Engineer: This site on a heme-binding protein from Pseudomonadota sets exposed hydrophobic side chains beside helices rich in acids and amides. How can an antibody Fv cover the greasy part while satisfying its polar neighbours?

The target is: MTKNSYTSHSITHQAAARLIAEATAASERVGFEPVIAIVDAAGNLKAFERSDKSSYLAVNIAIDKAYTAASFGLTTAQWVDLLEDRGASNLRYVPRVMAAAGGFPIMEDGAIIGGLGISGGSWSQDQEAGEAALQAFGQ

The starting Fv is: VH: QVQLVQSGAEVKKPGASVKVSCKASGYNFGVFLLHWVRQAPGQGLEWMGWILAFFGLTNYAQKVQGRVTMTADTSTSTAYMDLRSLRSDDTAVYYCARLIYLVGLDVWGQGTTVTVSS VL: DIVMTQTPLSLSVTPGQPASISCKSSQSLLRGGGTTYLYWYLQKPGQPPQLLIYEVSRRASGVPDRFSGSGSGTDFTLKISRVEAEDVGIYYCMQYLKFRLTFGQGTKVEIK

The predicted pose of the binder on its target:
Amino acid sequence: MTKNSYTSHSITHQAAARLIAEATAASERVGFEPVIAIVDAAGNLKAFERSDKSSYLAVNIAIDKAYTAASFGLTTAQWVDLLEDRGASNLRYVPRVMAAAGGFPIMEDGAIIGGLGISGGSWSQDQEAGEAALQAFGQ
Amino acid sequence: QVQLVQSGAEVKKPGASVKVSCKASGYNFGVFLLHWVRQAPGQGLEWMGWILAFFGLTNYAQKVQGRVTMTADTSTSTAYMDLRSLRSDDTAVYYCARLIYLVGLDVWGQGTTVTVSS
Amino acid sequence: DIVMTQTPLSLSVTPGQPASISCKSSQSLLRGGGTTYLYWYLQKPGQPPQLLIYEVSRRASGVPDRFSGSGSGTDFTLKISRVEAEDVGIYYCMQYLKFRLTFGQGTKVEIK
Repeated sequence: MTKNSYTSHSITHQAAARLIAEATAASERVGFEPVIAIVDAAGNLKAFERSDKSSYLAVNIAIDKAYTAASFGLTTAQWVDLLEDRGASNLRYVPRVMAAAGGFPIMEDGAIIGGLGISGGSWSQDQEAGEAALQAFGQ
Repeated sequence: QVQLVQSGAEVKKPGASVKVSCKASGYNFGVFLLHWVRQAPGQGLEWMGWILAFFGLTNYAQKVQGRVTMTADTSTSTAYMDLRSLRSDDTAVYYCARLIYLVGLDVWGQGTTVTVSS
Repeated sequence: DIVMTQTPLSLSVTPGQPASISCKSSQSLLRGGGTTYLYWYLQKPGQPPQLLIYEVSRRASGVPDRFSGSGSGTDFTLKISRVEAEDVGIYYCMQYLKFRLTFGQGTKVEIK
């Protein structure tokens, strides 16, 4: 008998708030003014924080990094590697794909429960802050 | 529980083709890379390629480029590895395995023995 | 492709004694941001490989604490503090800095 639904799990408000705090702290330690976005398991914006000095272009970049990373089990840095493949290179033109380091799937029990996106620094700074934040978050 | 269940053993003659299946359950099959790795008798692990099923994207090891096709049916959460123009040195156990961010190849299929002999 | 070289290729150990396996990569496995993409797998006789250690030193779920990983850059080590009978099998290091995965040759661990 076929079901018409399935169970999925999405990041809670409290977990998202905690991860925002960790990402903010990590960005300070790395030394840049971040934009931080968290999307839920369905790719909808769940939590957001923007530094006053950050560029407004960085707002959409952070949100799209979170979205891209939540869509597949790949960081946006790994998306860069994926797009080096000639068969995949046109995926960079898909709306909202943000193949720039700083986006991370948020994982629990082998499933994607959301996405984290950090912008405002260099791509290596965004990557470093996000990795540190997720490690402190307990991922 | 995340599982990868593969099709049964195959015996083939040189020049034939083989198609190994890998049925996934317990996760969103199409959005994670699925890798194929083989192991000849008494030998180490040899990477063959990956598929990202949602887009039908593939990447193949140089050694098997031109002879392998990896496909997937997302409606049944099943991946396929089709190896053509079989040679005796293709005799191996073939594994599928899921790649997950940071953790690596965390879940492996049970393996499918393919024997190529005249 | 990134070449992974394991030593030794075979290891015979008295039960309860330590074991150590070296893995060297042809290039650094450190990605910008501080993550090092080095993994250890154990293939017990007649079984598929199973994840043992990820990210150099993190034990996979259910892996006993007698297993530990260390290293950085291009040089990595897996240690078993006290080898038990259930630890028999072939150990592989693997990199996934790039999606074109590569494995070491394997180290067969046996009990004397």

Analyst: The structures are computed, as is every verdict on whether binding strengthens, weakens or holds; nothing is measured. Binder residues carry HC or LC, for heavy or light chain, and unprefixed residues are the target's. Numbering is sequential along each chain.

Engineer: Trial 1 makes HC L52W, HC Y101E and LC Y96H. HC L52 grazes F72 and L82, HC Y101 in CDR-H3 rests on T75, F104 and P105, and LC Y96 hydrogen-bonds to Q78. What happens?

Analyst: Predicted affinity falls sharply, and no reliable complex emerges. A carboxylate facing F104 and P105 is a plausible cause, though the other substitutions may contribute. The start remains the template, the best design so far.

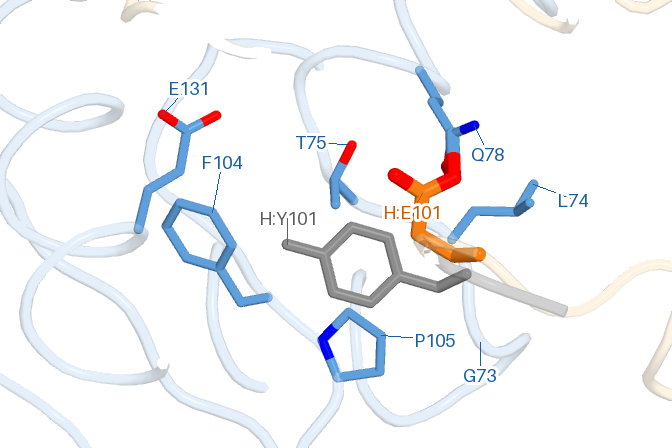
HC Y101E near T75, F104 and P105, with the old side chain gray, the new one orange and target residues blue. These views use one predicted model apiece and draw its polar contacts as dashes; the description keeps to bonds found in a majority of the models.

Engineer: Trial 2 combines HC L52I, LC G33P and LC K98R. The CDR-L1 glycine brushes E128, and the CDR-L3 lysine just reaches D81 and E84.

Analyst: The predicted effect is negative. LC P33 meets S124 and LC R98 forms salt bridges with both acids, while HC I52 only grazes F72. These contacts don't explain the decline.

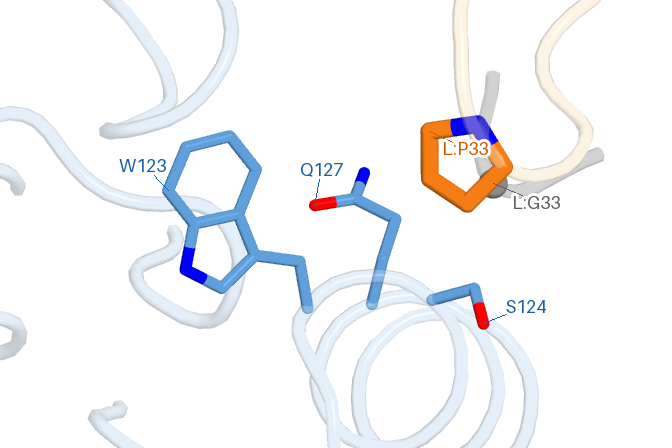
LC G33P near W123, S124 and Q127, with the old binder laid onto the new pose.

Engineer: Trial 3 has HC L33Q, HC Y101L and LC G33N. HC L33, in CDR-H1, lies against L74.

Analyst: Predicted affinity is far lower, and the binder cannot be placed with confidence. Putting an amide by L74 while removing the tyrosine ring may weaken two hydrophobic contacts at once.

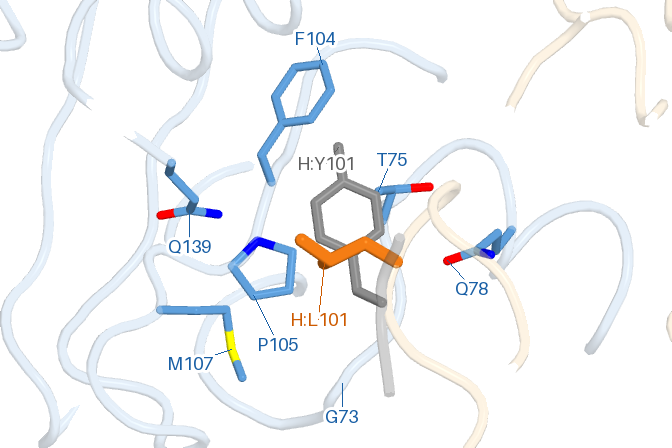
HC Y101L among T75, F104, P105 and M107.

Engineer: Trial 4 pairs HC L33M, again by L74, with LC G34T, at a CDR-L1 glycine that skims E131.

Analyst: Predicted affinity rises, and this becomes the template. LC T34 lies against E128 and hydrogen-bonds to E131. HC M33 only brushes L74 and L82, while HC L57 gains contact with L82. Threonine's hydroxyl plausibly suits the acidic helix, but neither substitution is tested alone.

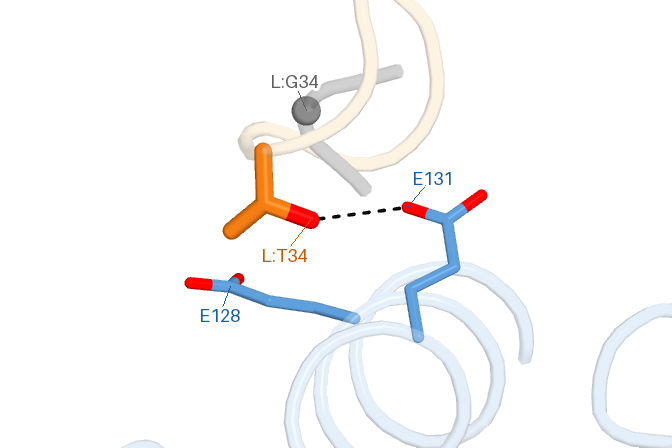
LC G34T beside E128 and E131.

Engineer: Trial 5 brings HC I100S, HC L102P and LC F99L. In CDR-H3, the isoleucine contacts M107 and G110, and the leucine grazes Q139. The CDR-L3 phenylalanine covers L74, Q78 and L82.

Analyst: The predicted effect is positive, so all three carry forward. LC L99 fits against D81 and L82, with a backbone hydrogen bond to D81, and LC Y96 leans on Q78. HC S100 and HC P102 touch the target only lightly. HC L57 leaves L82, and LC R31 loses its salt bridge to D81. The smaller leucine may let CDR-L3 settle closer.

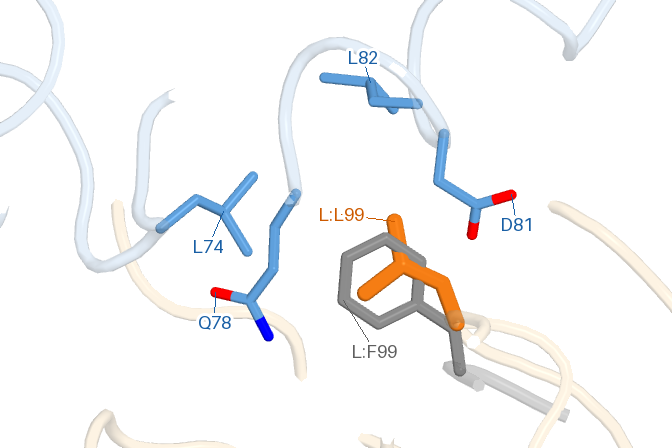
LC F99L with L74, Q78, D81 and L82.

Engineer: What about trial 6, with HC F55W, HC R98L and LC R58T? HC F55 in CDR-H2 sits on F72 and L91, HC R98 in CDR-H3 hydrogen-bonds to the G110 backbone, and LC R58 in CDR-L2 lies along Q135.

Analyst: Predicted affinity is lower. Tryptophan keeps both partners and LC K98 gains a salt bridge to D81, but neither arginine's replacement holds a contact. Lost reach at those positions may be the cost.

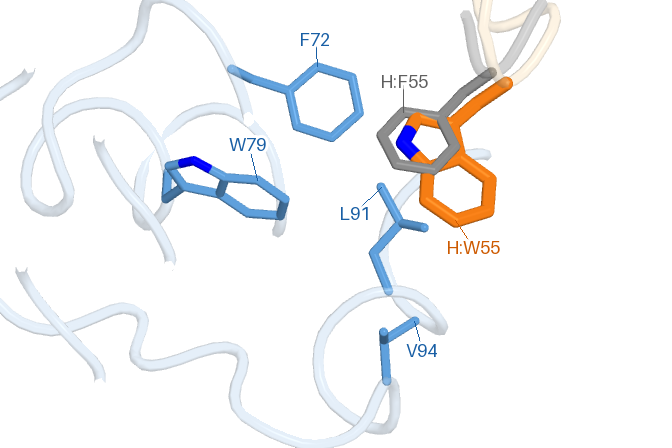
HC F55W near F72, W79 and L91.

Engineer: Trial 7 makes HC F55L and HC Y101L, replacing the ring on F72 and L91 and the one on T75, F104 and P105.

Analyst: Predicted affinity falls. HC L55 retains both partners, although HC L57 leaves G87. HC L101 contacts L74 and P105, giving up T75 and F104. Hydrophobicity alone seems insufficient at one or both positions.

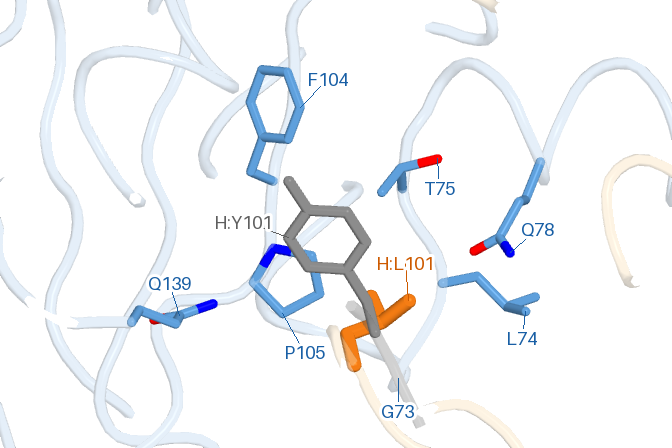
HC Y101L with L74, T75, F104 and P105.

Engineer: Trial 8 is LC T35D, LC Y37L and LC R100G. The first two residues, in CDR-L1, hydrogen-bond to E131; the CDR-L3 arginine has no stable target contact.

Analyst: The predicted effect is strongly negative, with no dependable pose. Removing two donors and putting an acid beside E131 probably hurts, and glycine might also loosen CDR-L3.

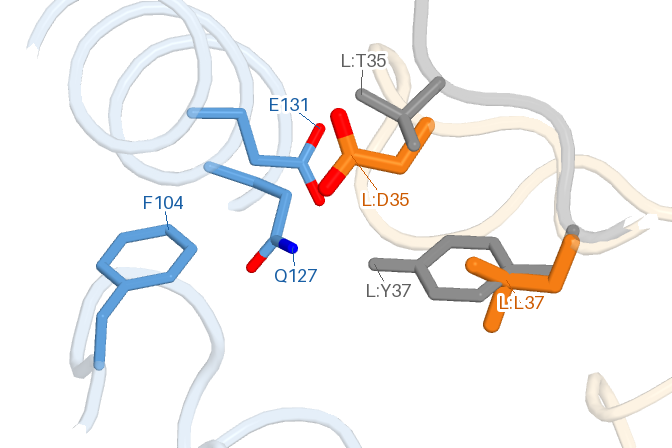
LC T35D and LC Y37L near Q127 and E131, with the variant laid onto the earlier design's pose.

Engineer: Trial 9 introduces HC F55D, at the ring on F72 and L91, and LC R58E, at the arginine along Q135.

Analyst: Predicted affinity falls steeply. HC D55 makes no lasting contact, LC E58 scarcely reaches Q135, and HC L57 leaves G87. A short, charged side chain is probably a poor cover for that hydrophobic patch.

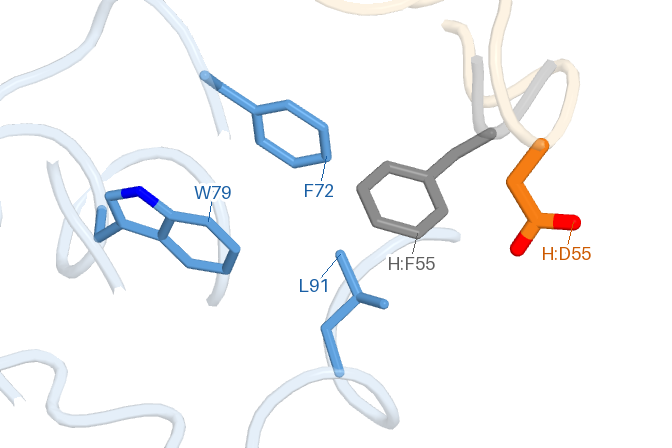
HC F55D near F72, W79 and L91.

Engineer: Trial 10 has two reversions, HC P102L and LC T34G, plus LC L99S. The proline grazes Q139, the threonine contacts E128, and the leucine holds D81 and L82.

Analyst: Much lower predicted affinity results. HC L102 rests on Q139, but LC G34 only skims E131 and LC S99 disengages. The light-chain losses are the likelier cause, though their shares can't be separated.

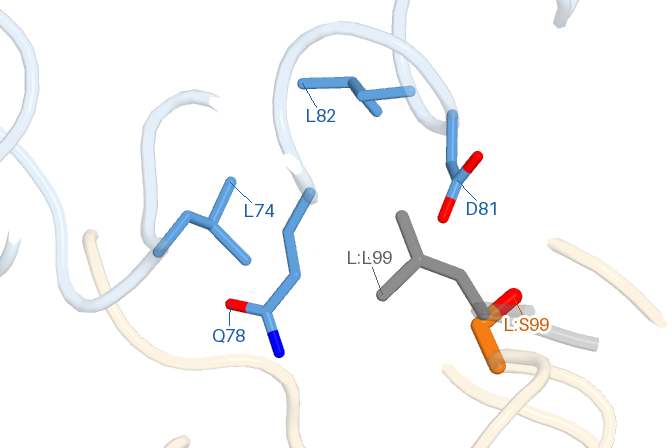
LC L99S with Q78, D81 and L82.

Engineer: Trial 11 makes HC F54Y and HC G56D in CDR-H2, and HC L99A in CDR-H3. The phenylalanine contacts F72, the glycine has no regular partner, and the leucine brushes G73, L74 and Q78.

Analyst: Predicted affinity is higher, giving a new template. HC Y54 stays on F72, while HC D56 and HC A99 make no stable contact. Packing against Q78 passes from LC Y96 to LC L99. The contacts offer no clear reason for the gain.

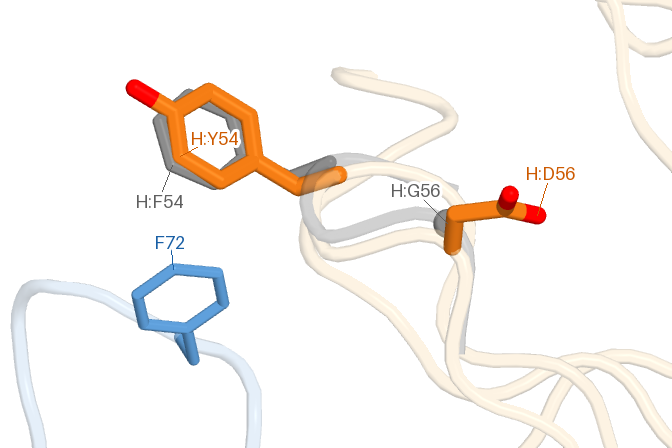
HC F54Y and HC G56D with F72.

Engineer: Trial 12 tries LC G32S, LC R58K and LC K98R. The CDR-L1 glycine skims S124, Q127 and E128. The arginine contacts Q135 and now hydrogen-bonds to the Q139 backbone, and the lysine grazes D81.

Analyst: Predicted affinity is about unchanged, so the template stays. LC S32 meets S124 and Q127, LC K58 hydrogen-bonds to Q135, and LC R98 still only grazes D81. Contacts with Q139 are lost, including that of HC P102, perhaps cancelling the gains.

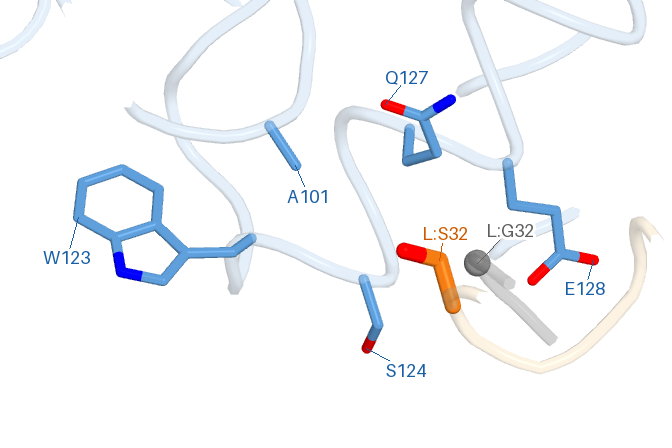
LC G32S near S124, Q127 and E128.

Engineer: Trial 13 revisits two of those positions with LC G32V and LC R58N, adding LC R31D where a CDR-L1 arginine lies against A77 and Q127.

Analyst: The predicted effect is roughly neutral, and nothing carries forward. LC D31 hydrogen-bonds to Q127 but sits near the like-charged E131. LC V32 contacts S124 and Q127, while LC N58 hardly reaches Q135. New backbone hydrogen bonds from LC T34 and LC T35 to E131 may help offset the repulsion.

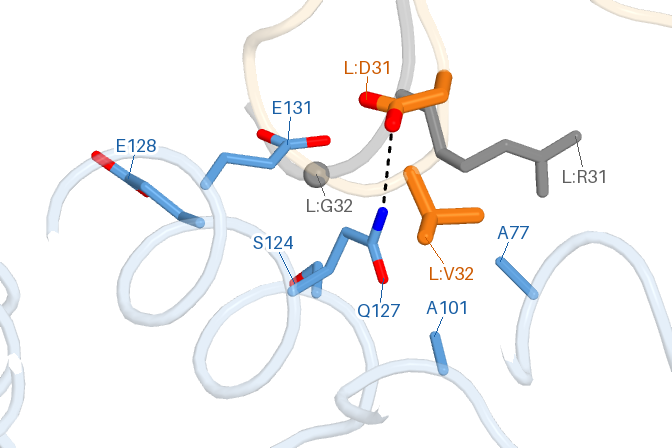
LC G32V and LC R31D with A77, S124, Q127 and E131.

Engineer: Trial 14 pairs LC R31K with LC Y37Q, where the tyrosine hydrogen-bonds to Q127 and E131.

Analyst: Predicted affinity holds about level, and the template is kept. LC K31 only brushes A77, and LC Q37 loses touch with the target. Those tyrosine bonds thus appear dispensable here, which suggests their loss alone doesn't explain trial 8.

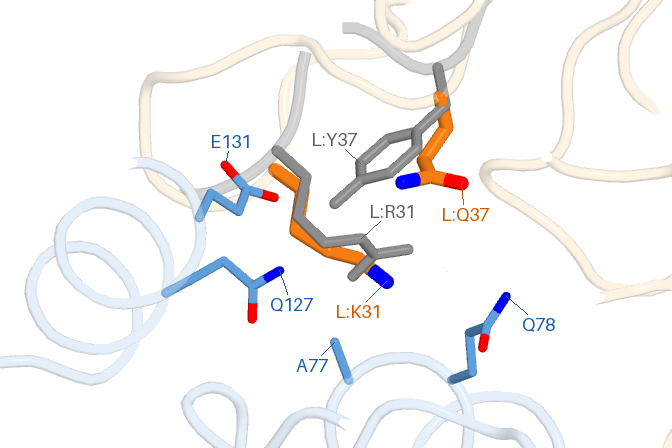
LC R31K and LC Y37Q near A77, Q127 and E131.

Engineer: Trial 15 combines HC R98Y, HC Y101F and LC G32M. That alters the arginine bonded to G110, the ring on T75, F104 and P105, and the glycine by S124.

Analyst: Here predicted affinity is lower. HC F101 keeps those partners and adds L134, but HC Y98 merely grazes G110, and LC M32 makes only glancing contacts. LC T34 gains a hydrogen bond to E131, LC Y37 loses its bonds, and LC L99 leaves Q78. As in trial 6, losing the G110 bond may matter.

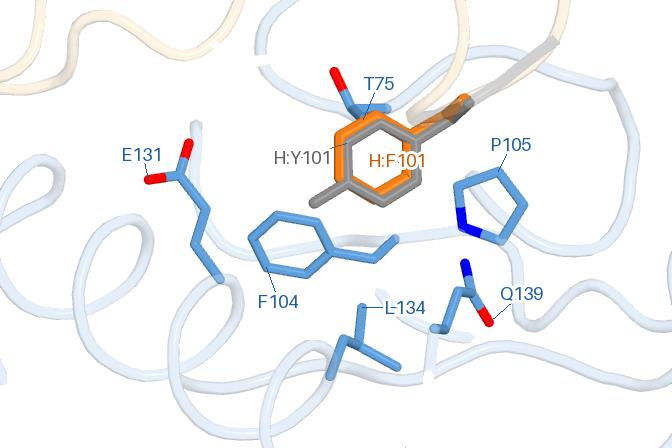
HC Y101F among T75, F104, P105 and L134.

Engineer: Trial 16 makes HC Y54W, HC F55Y and HC P102N. Both rings contact F72, HC F55 also meets L91, and the proline rests on Q139.

Analyst: The predicted effect is large and negative. HC W54 keeps F72, but HC Y55 retains only L91, and HC N102 just brushes Q139. HC Y101 gains contacts, while HC L57 leaves G87 and LC L99 leaves Q78. The added hydroxyl or its bulkier neighbour may unsettle CDR-H2.

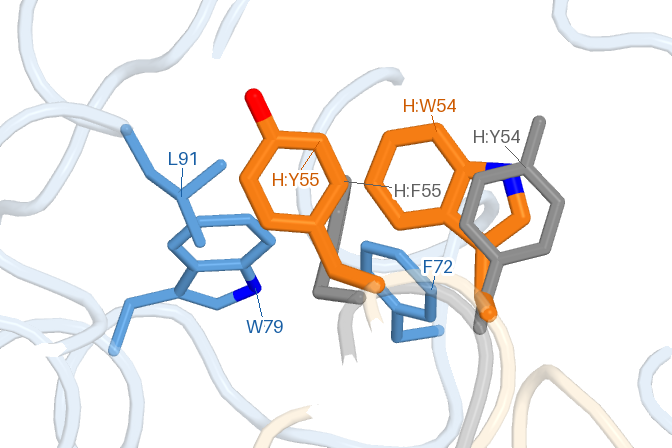
HC F55Y and HC Y54W near F72, W79 and L91.

Engineer: Which design comes out best overall?

Analyst: The trial 11 template, whose predicted affinity is far higher than the start's and whose interface is confidently modelled. It carries HC L33M, HC F54Y, HC G56D, HC L99A, HC I100S, HC L102P, LC G34T and LC F99L.

Its sequence is: VH: QVQLVQSGAEVKKPGASVKVSCKASGYNFGVFMLHWVRQAPGQGLEWMGWILAYFDLTNYAQKVQGRVTMTADTSTSTAYMDLRSLRSDDTAVYYCARASYPVGLDVWGQGTTVTVSS VL: DIVMTQTPLSLSVTPGQPASISCKSSQSLLRGGTTTYLYWYLQKPGQPPQLLIYEVSRRASGVPDRFSGSGSGTDFTLKISRVEAEDVGIYYCMQYLKLRLTFGQGTKVEIK

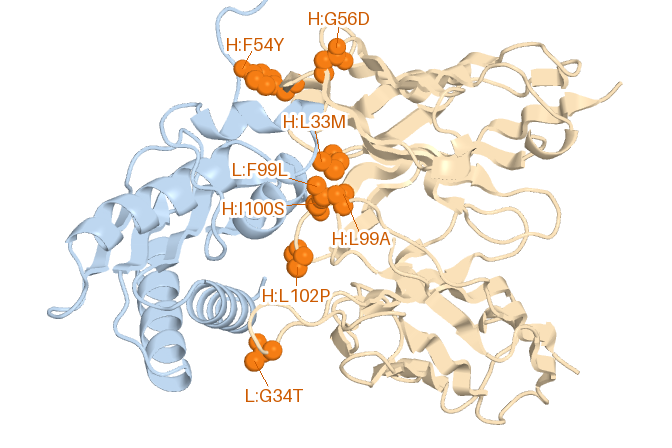
The whole final complex, target pale blue and binder pale orange, with side chains that differ from the start as orange spheres.

Engineer: What does this target want from a binder?

Analyst: The substitutions come in groups, so single-position preferences are inferences. The predictions favor aromatic cover for the hydrophobic surface: HC Y54 and HC F55 on F72, the latter reaching L91, and HC Y101 on T75, F104 and P105. HC V31 and HC F32, never varied, cover G73 and its surroundings. They also favor leucine at LC 99 against Q78, D81 and L82, arginine at HC 98 for the G110 backbone, and small hydroxyl side chains at LC 34 and LC 35 facing E128 and E131.

LC 31 and LC 32 appear more tolerant. The predictions argue against acids at HC 55, HC 101 or LC 35, against trading away HC F55 or HC Y101 even for similar rings, and against shrinking LC L99 to serine.